# Tuning a minibinder against a GT2 glycosyltransferase

The target, a GT2 family glycosyltransferase from Ligilactobacillus (possibly one domain of it): MVKVSIGVPVYNVEVYLRECLDSIMNQTFKDFEVIMVDNGSTDNSFNICQEYVARDKRFKLIHQENKGLAGARNTCLKYMHSEYTTWIDSDDVVNNNYLERLLTVQAETGADIVKY

The starting 67-residue minibinder: QKEKKNIELMKKIFKKYGLDLKPAVVPDEKSSSSIFFLFKKEVLENSKVVEEIMKAMAELESILKNQ

Here is the predicted structure of the unmutated complex.
């Protein structure tokens, strides 16, 4: 069981998706999985997700019809069983120490939820 | 400090949704425009609580991204 499950809802983000997924792949903290949910994309987003599944075993892909952002996040959650959970928007880029900093603050504070 | 304001906002929103959750904030010496949350597994085990958390998260994201 990995330490962190990362949910990535995906819908028509072909322009931004590679930068987002690269930033996740290159995290300094390595013990994570990524649950990408393609929420019925009509652009190249689904194919991009498939590339990352082939490149890195930590990346997993679920394809579904569009159920809104909340629906995609809920689908991510169904597959998440790690000690920690987070969602990253597919049009964002995260710093390479994103997970490390969040986990450090959680350990120091005992918080239920940590905001970056 | 912005960290203290963010913690007070999180507490306020959690109270609005009936959540008794302890927030923390990563200190931000260089601002990030993105808003991300890390949850302990236990927080997400009760389906009723998860529903309220998702509502609270959506409101927090809306408030923080608009300001």

Two binder strands make backbone hydrogen bonds with the target's Asp112 to Tyr116 stretch. Around them, the target offers hydrophobic side chains such as Leu77, Trp87, Leu102 and Ile113, and charged ones such as Arg73, Asp92 and Lys115.

All structures and binding outcomes here are computed, not measured. Each design makes swaps in the best binder so far, the incumbent, and is compared with it.

## 1. Leu21Met/Ala24Ser/Lys40Asn/Met54Leu

Should these swaps be adopted, the target is predicted to be held more weakly. Asn40, in the binder's second strand, loses lysine's contacts with target Tyr84 and Gln106 and its backbone hydrogen bond to Asp112. That may outweigh the wider packing of binder Leu54, though no swap is isolated. Positions 21 and 24 keep their partners.

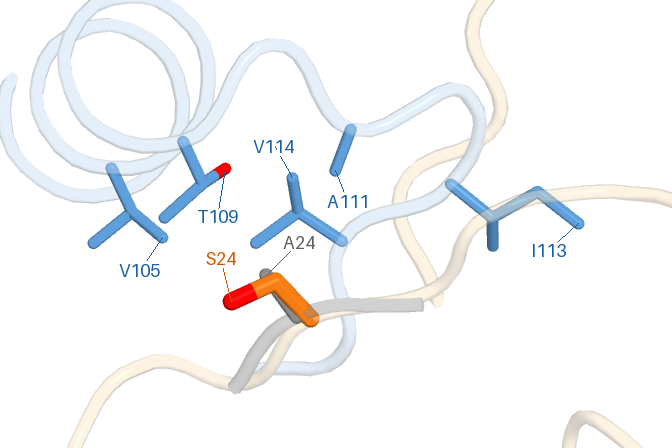
Ala24Ser near target Thr109 and Ile113, with the old side chain gray, the new one orange and target residues blue. Dashes in these pictures mark polar contacts in a single prediction; only those that persist from model to model count as bonds in the text.

## 2. Ala24Val

After Ala24Val, the modelled binder holds the target far more loosely than the incumbent does. Valine adds contact with target Ala111, but binder Val26 leaves target Leu102, and binder Lys40 loses its backbone bond to target Asp112. A branched side chain probably crowds this first-strand position.

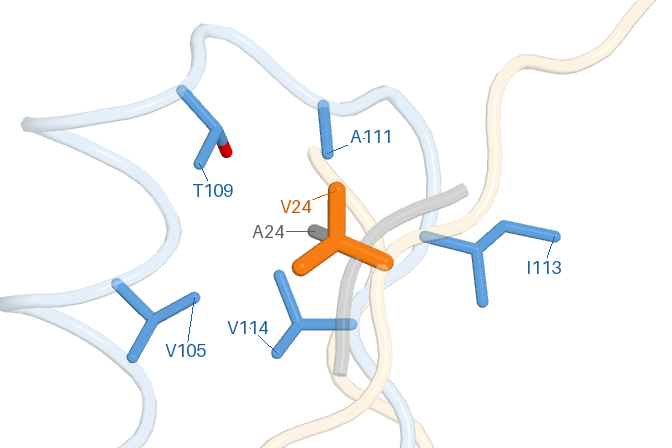
Ala24Val among target Val105, Thr109 and Ala111.

## 3. Phe37Leu

A quick pass on Phe37Leu predicts little change in binding. Leucine lies against target Ile113 and Lys115 as phenylalanine does, so the ring seems dispensable. The starting design remains the incumbent.

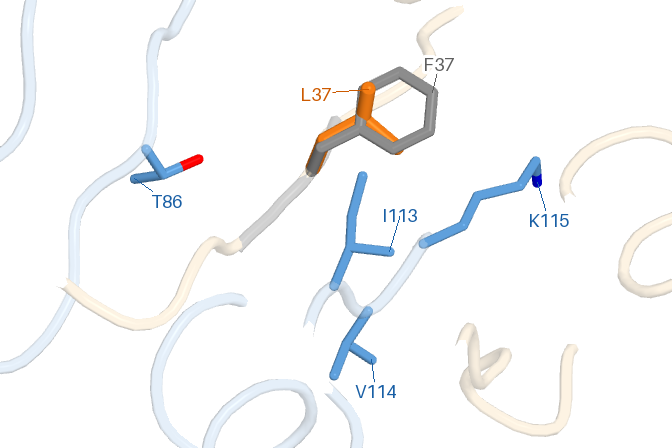
Phe37Leu beside target Thr86, Ile113 and Lys115.

## 4. Ala24Gly/Ser33Lys/Leu44Phe/Leu64Phe

Should this set be adopted, the target is expected to be held more tightly, making this the new incumbent. Gly24 gives up contact with target Thr109 but keeps the strand pairing, and binder Lys40 gains a salt bridge to target Asp112. Both phenylalanines keep the leucines' partners, while Lys33 finds no stable one. Less crowding at position 24 would fit the valine result, but the credit cannot be assigned to one swap.

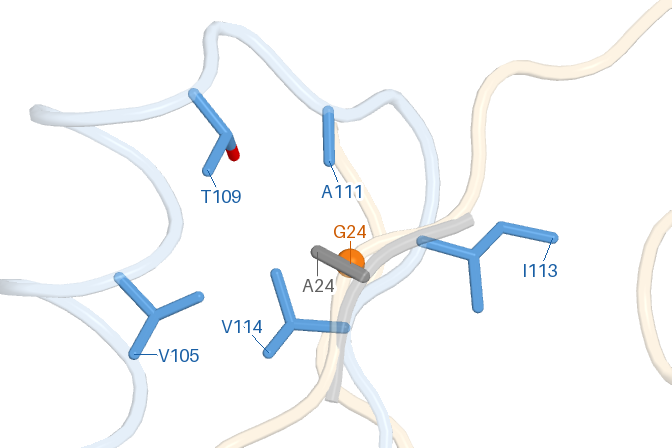
Ala24Gly near target Thr109, Ala111 and Ile113.

## 5. Lys40Arg

After Lys40Arg, the predicted hold is about as tight as the incumbent's. Arginine preserves the salt bridge to target Asp112 and the packing against Tyr84 and Gln106. Either long, positive side chain seems to serve, and lysine stays.

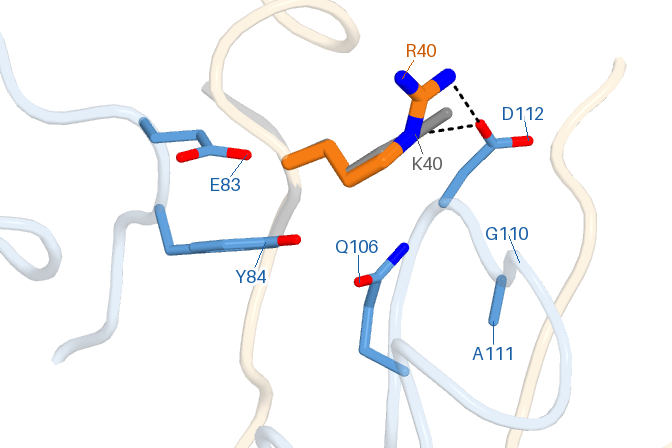
Lys40Arg among target Tyr84, Gln106 and Asp112.

## 6. Glu29Ala/Ile35Pro

On a quick pass, Glu29Ala/Ile35Pro seems to help predicted binding, and both swaps carry forward. Ala29 settles against target Tyr116, while Pro35 only grazes Lys115, where isoleucine packed. Binder Ser32 gains hydrogen bonds to target Asp92 and the Val93 backbone as binder Ser34 loses its own to Asp92. Proline's rigidity may help shape this loop, though alanine could matter as much.

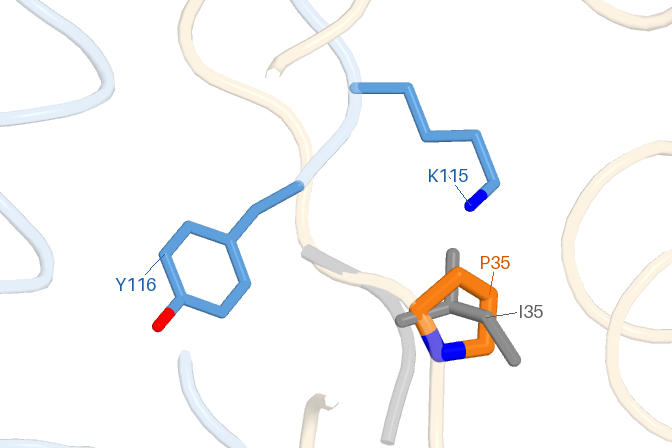
Ile35Pro beside target Lys115 and Tyr116.

## 7. Met10Lys/Val25Ile

Should Met10Lys/Val25Ile be adopted, the predicted grip becomes far weaker. The binder cannot be placed reliably, so there are no new contacts to read. In the incumbent, Met10 rests on target Ile113 and Lys115, while Val25 hardly reaches the target. Burying a charge at position 10 is a plausible cause, but is not tested alone.

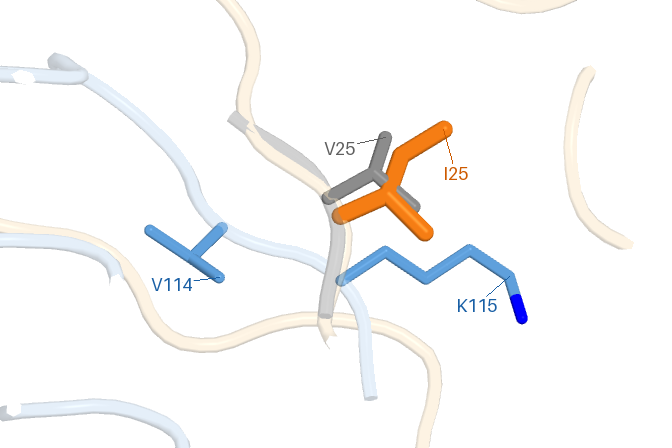
Val25Ile near target Val114 and Lys115.

## 8. Phe44Thr/Glu61Gln

After Phe44Thr/Glu61Gln, the binder is predicted to hold on far more loosely than the incumbent. Small, polar Thr44 still meets target Leu77 but loses Thr85 and Trp87. Neutral Gln61 forfeits the salt bridge to target Arg73. Both hydrophobic cover and charge pairing shrink, and either could drive the drop.

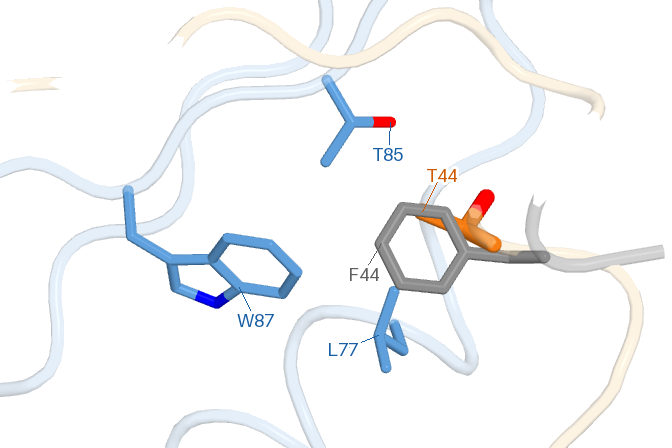
Phe44Thr facing target Leu77, Thr85 and Trp87.

## 9. Ser31Pro/Val43Thr

A quick pass on Ser31Pro/Val43Thr suggests it hurts modelled binding. Pro31 loses serine's contact with target Tyr116, and neighbouring binder Ser32 drops its hydrogen bonds to target Asp92 and Val93. Thr43 only brushes target Asp112, where valine packed. Proline may bend the loop unfavorably here, though threonine could also contribute.

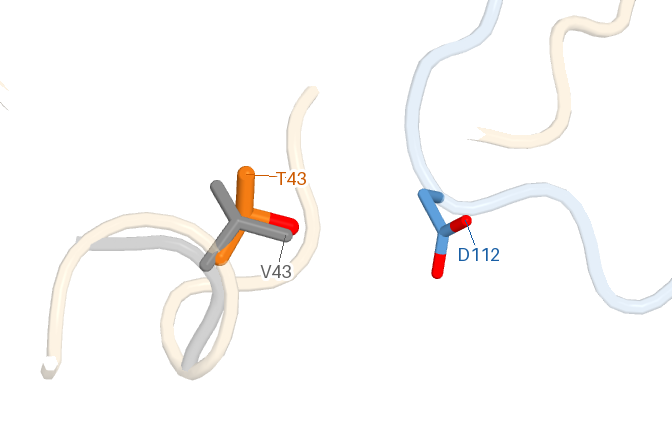
Val43Thr next to target Asp112.

## 10. Phe36Lys

Should Phe36Lys be adopted, the target is predicted to be held more tightly, so this design becomes the incumbent. Lysine keeps the ring's contacts with target Ile88, Val94 and Tyr98, gives up packing on Tyr116, and adds a salt bridge to Asp92. Nearby, binder Lys33 gains contact with target Asp91, and binder Ser34 regains its bond to Asp92. Lysine probably suits this mixed surface by offering a hydrocarbon stem and a positive tip.

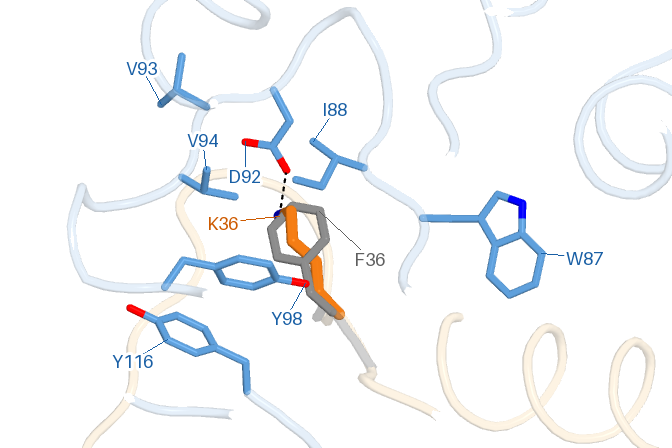
Phe36Lys among target Ile88, Asp92, Val94 and Tyr98.

## 11. Asp28Arg/Lys33Arg

After Asp28Arg/Lys33Arg, the computed hold roughly matches the incumbent's, and neither swap is kept. Position 28 only skims target Arg101 with either charge. Arg33 stays against target Asp91 and Asp92 but loses the salt bridge to Asp91, which suggests that bridge is not essential.

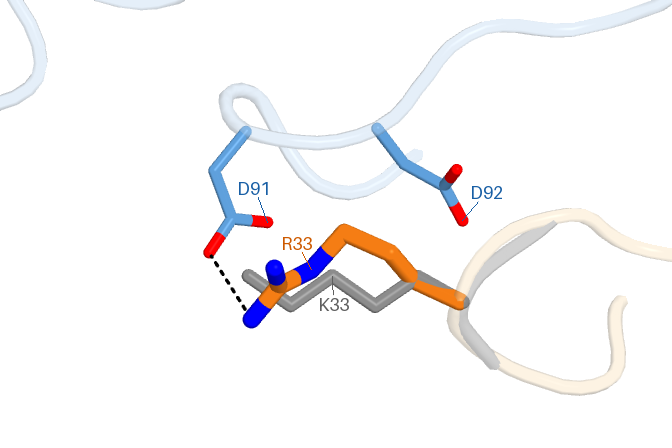
Lys33Arg beside target Asp91 and Asp92.

## 12. Val25Met/Val26Glu/Lys36Arg/Phe37Trp

A quick pass on these swaps predicts a large loss of binding. Glu26 forms a salt bridge with target Arg101 but abandons valine's hydrophobic contacts with Leu102 and Val105. Arg36 keeps its bridge to target Asp92 but loses Ile88, while Met25 and Trp37 retain the old contacts. Lost packing may outweigh the new charge pair, though no single swap can be blamed.

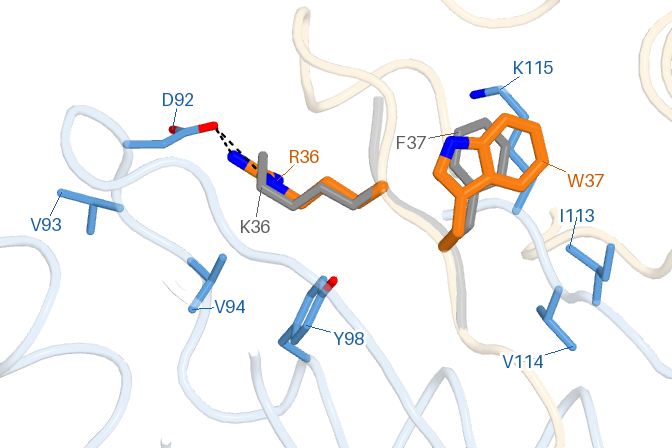
Lys36Arg/Phe37Trp near target Asp92, Tyr98, Ile113 and Lys115.

## 13. Phe39Val

Should Phe39Val be adopted, the target is expected to be held about equally tightly. Valine no longer reaches target Trp87 but keeps Ile113 and the backbone pairing with Thr85. Other binder residues also cover Trp87, which may cushion the loss. Phe39 stays.

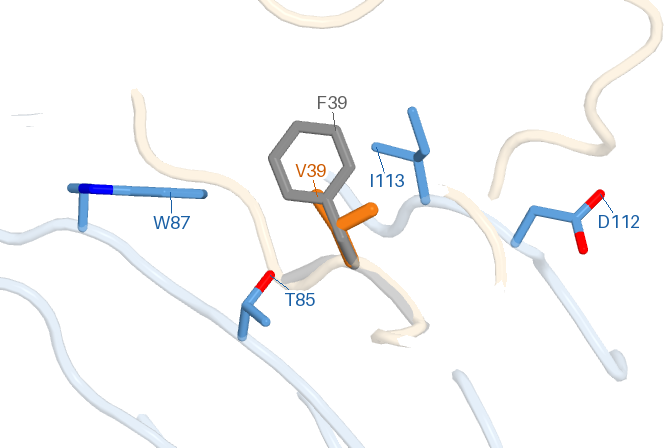
Phe39Val among target Thr85, Trp87 and Ile113.

## 14. Phe64Leu

After Phe64Leu, the modelled binder holds on about as tightly as the incumbent, which stands. Both side chains rest against target Lys115. This undoes one swap from design 4, hinting that the gain there comes from the others.

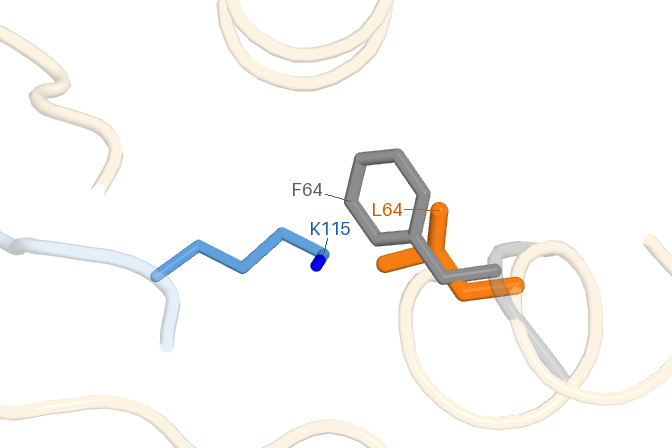
Phe64Leu next to target Lys115.

## 15. Asp20Glu

On a quick pass, Asp20Glu seems neutral for predicted binding and is not kept. Either acid in this binder loop makes only glancing contact with target Asp112, so the extra length probably has little to act on.

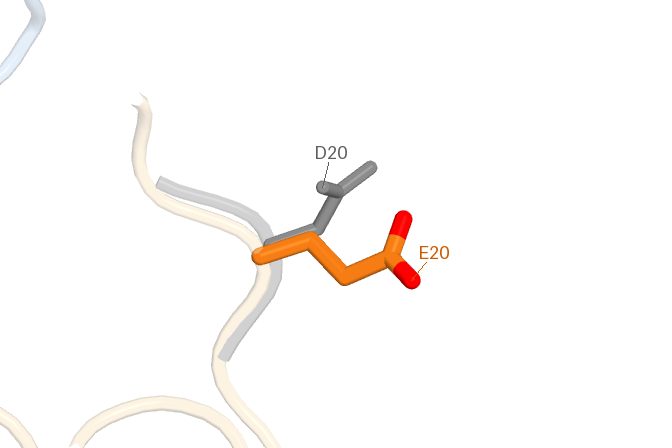
Asp20Glu, with no target residue close enough to draw.

## 16. Lys22Tyr/Pro23Ile

Should Lys22Tyr/Pro23Ile be adopted, the computed hold weakens. Tyr22 adds contact with target Gly110 but loses lysine's hydrogen bond to the Thr109 backbone. Ile23 packs more fully against target Ile113. The missing bond, or the loss of proline's stiffness, may cost more than the added packing returns.

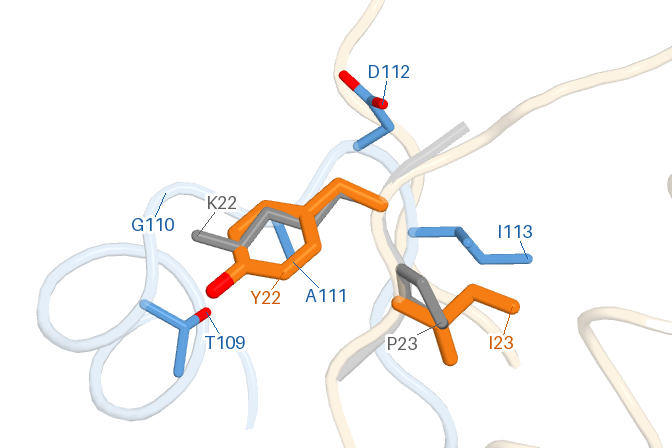
Lys22Tyr/Pro23Ile along target Thr109 to Ile113.

## 17. Pro35Trp

After Pro35Trp, the binder is expected to hold on more loosely than the incumbent. Tryptophan gains packing on target Lys115, but binder Ser34 loses its hydrogen bonds to target Asp92, and binder Lys33 its packing on target Asp91. Proline's value here probably lies in positioning its neighbours.

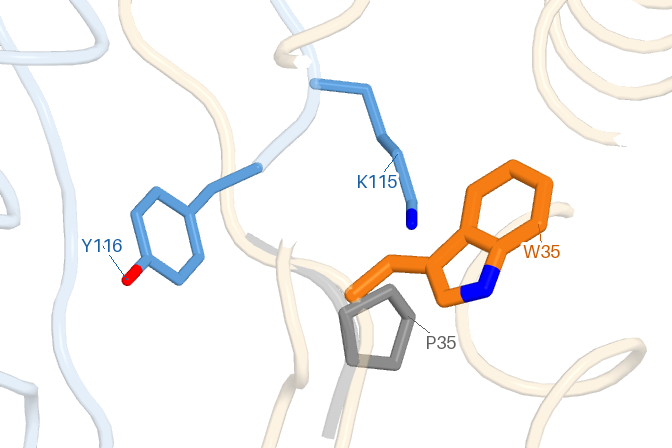
Pro35Trp beside target Lys115 and Tyr116.

## 18. Lys30Leu/Leu38Asp/Phe44Leu/Phe64Trp

A quick pass on this set predicts much weaker binding, with no dependable placement of the binder. Leu38Asp is the leading suspect, since it puts a charge where leucine nestles against target Tyr84, Leu102 and Leu103. Binder Lys30 is peripheral and Leu44 is tolerated in the starting design, but those swaps and the bulky Trp64 cannot be ruled out.

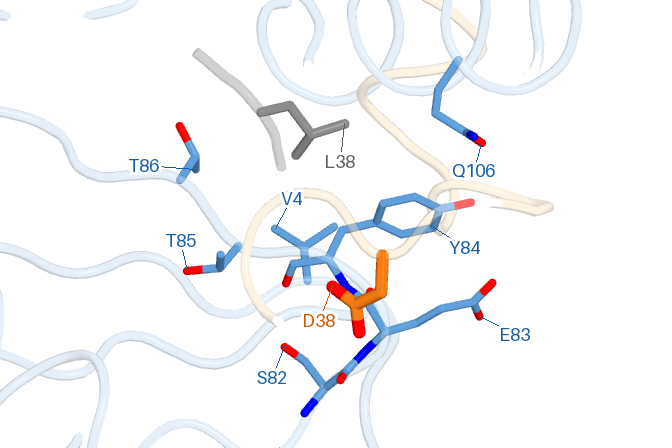
Leu38Asp, laid onto the earlier design's pose, near target Tyr84, Thr86 and Gln106.

## 19. Lys40Arg/Phe64Leu

Should Lys40Arg/Phe64Leu be adopted, the predicted hold stays about the same, as with each swap alone. Arg40 keeps the salt bridge to target Asp112, and Leu64 the contact with target Lys115. The incumbent stands.

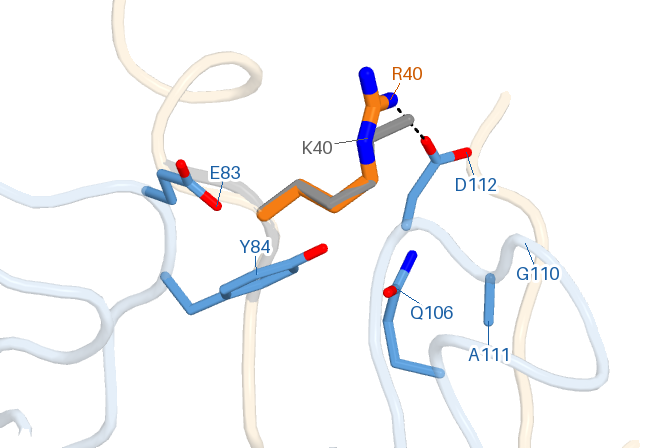
Lys40Arg near target Tyr84 and Asp112.

## What this target wants

The best binder is design 10, predicted to bind far better than the start. It carries Ala24Gly/Glu29Ala/Ser33Lys/Ile35Pro/Phe36Lys/Leu44Phe/Leu64Phe.

Its sequence: QKEKKNIELMKKIFKKYGLDLKPGVVPDAKSSKSPKFLFKKEVFENSKVVEEIMKAMAELESIFKNQ

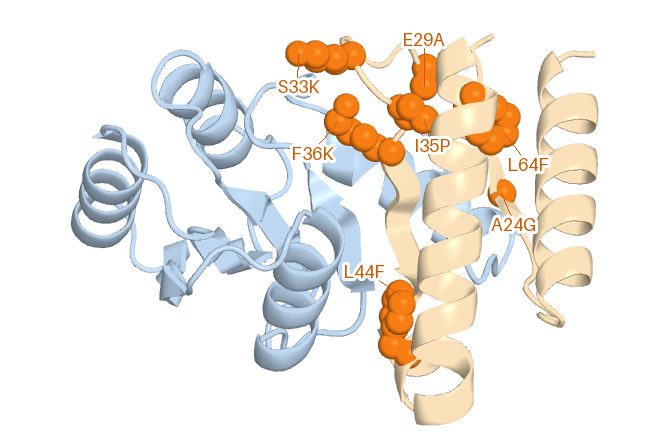
The final complex, with the target pale blue, the binder pale orange and side chains that differ from the start as orange spheres.

The predictions favor two binder strands paired with the target's backbone, with a tiny residue at position 24. Around them, they favor hydrophobic side chains at binder positions 10, 26, 38 and 44, covering target Ile113, Leu102, Tyr84 and Trp87. Designs that make these positions polar or charged fare far worse, though always alongside other swaps. Smaller hydrophobic residues are tolerated at 37, 39 and 64.

Charge is favored where it finds a partner and preserves most of the packing: lysine at binder position 36 for target Asp92, and lysine or arginine at 40 for target Asp112. Binder Lys22 and Glu61 also look worth keeping, on less direct evidence, and Pro35 appears to hold its loop against target Asp91 and Asp92.

The predictions argue against bulk at binder positions 24 and 35, charge in the hydrophobic patches, and new packing that comes at the expense of existing hydrogen bonds.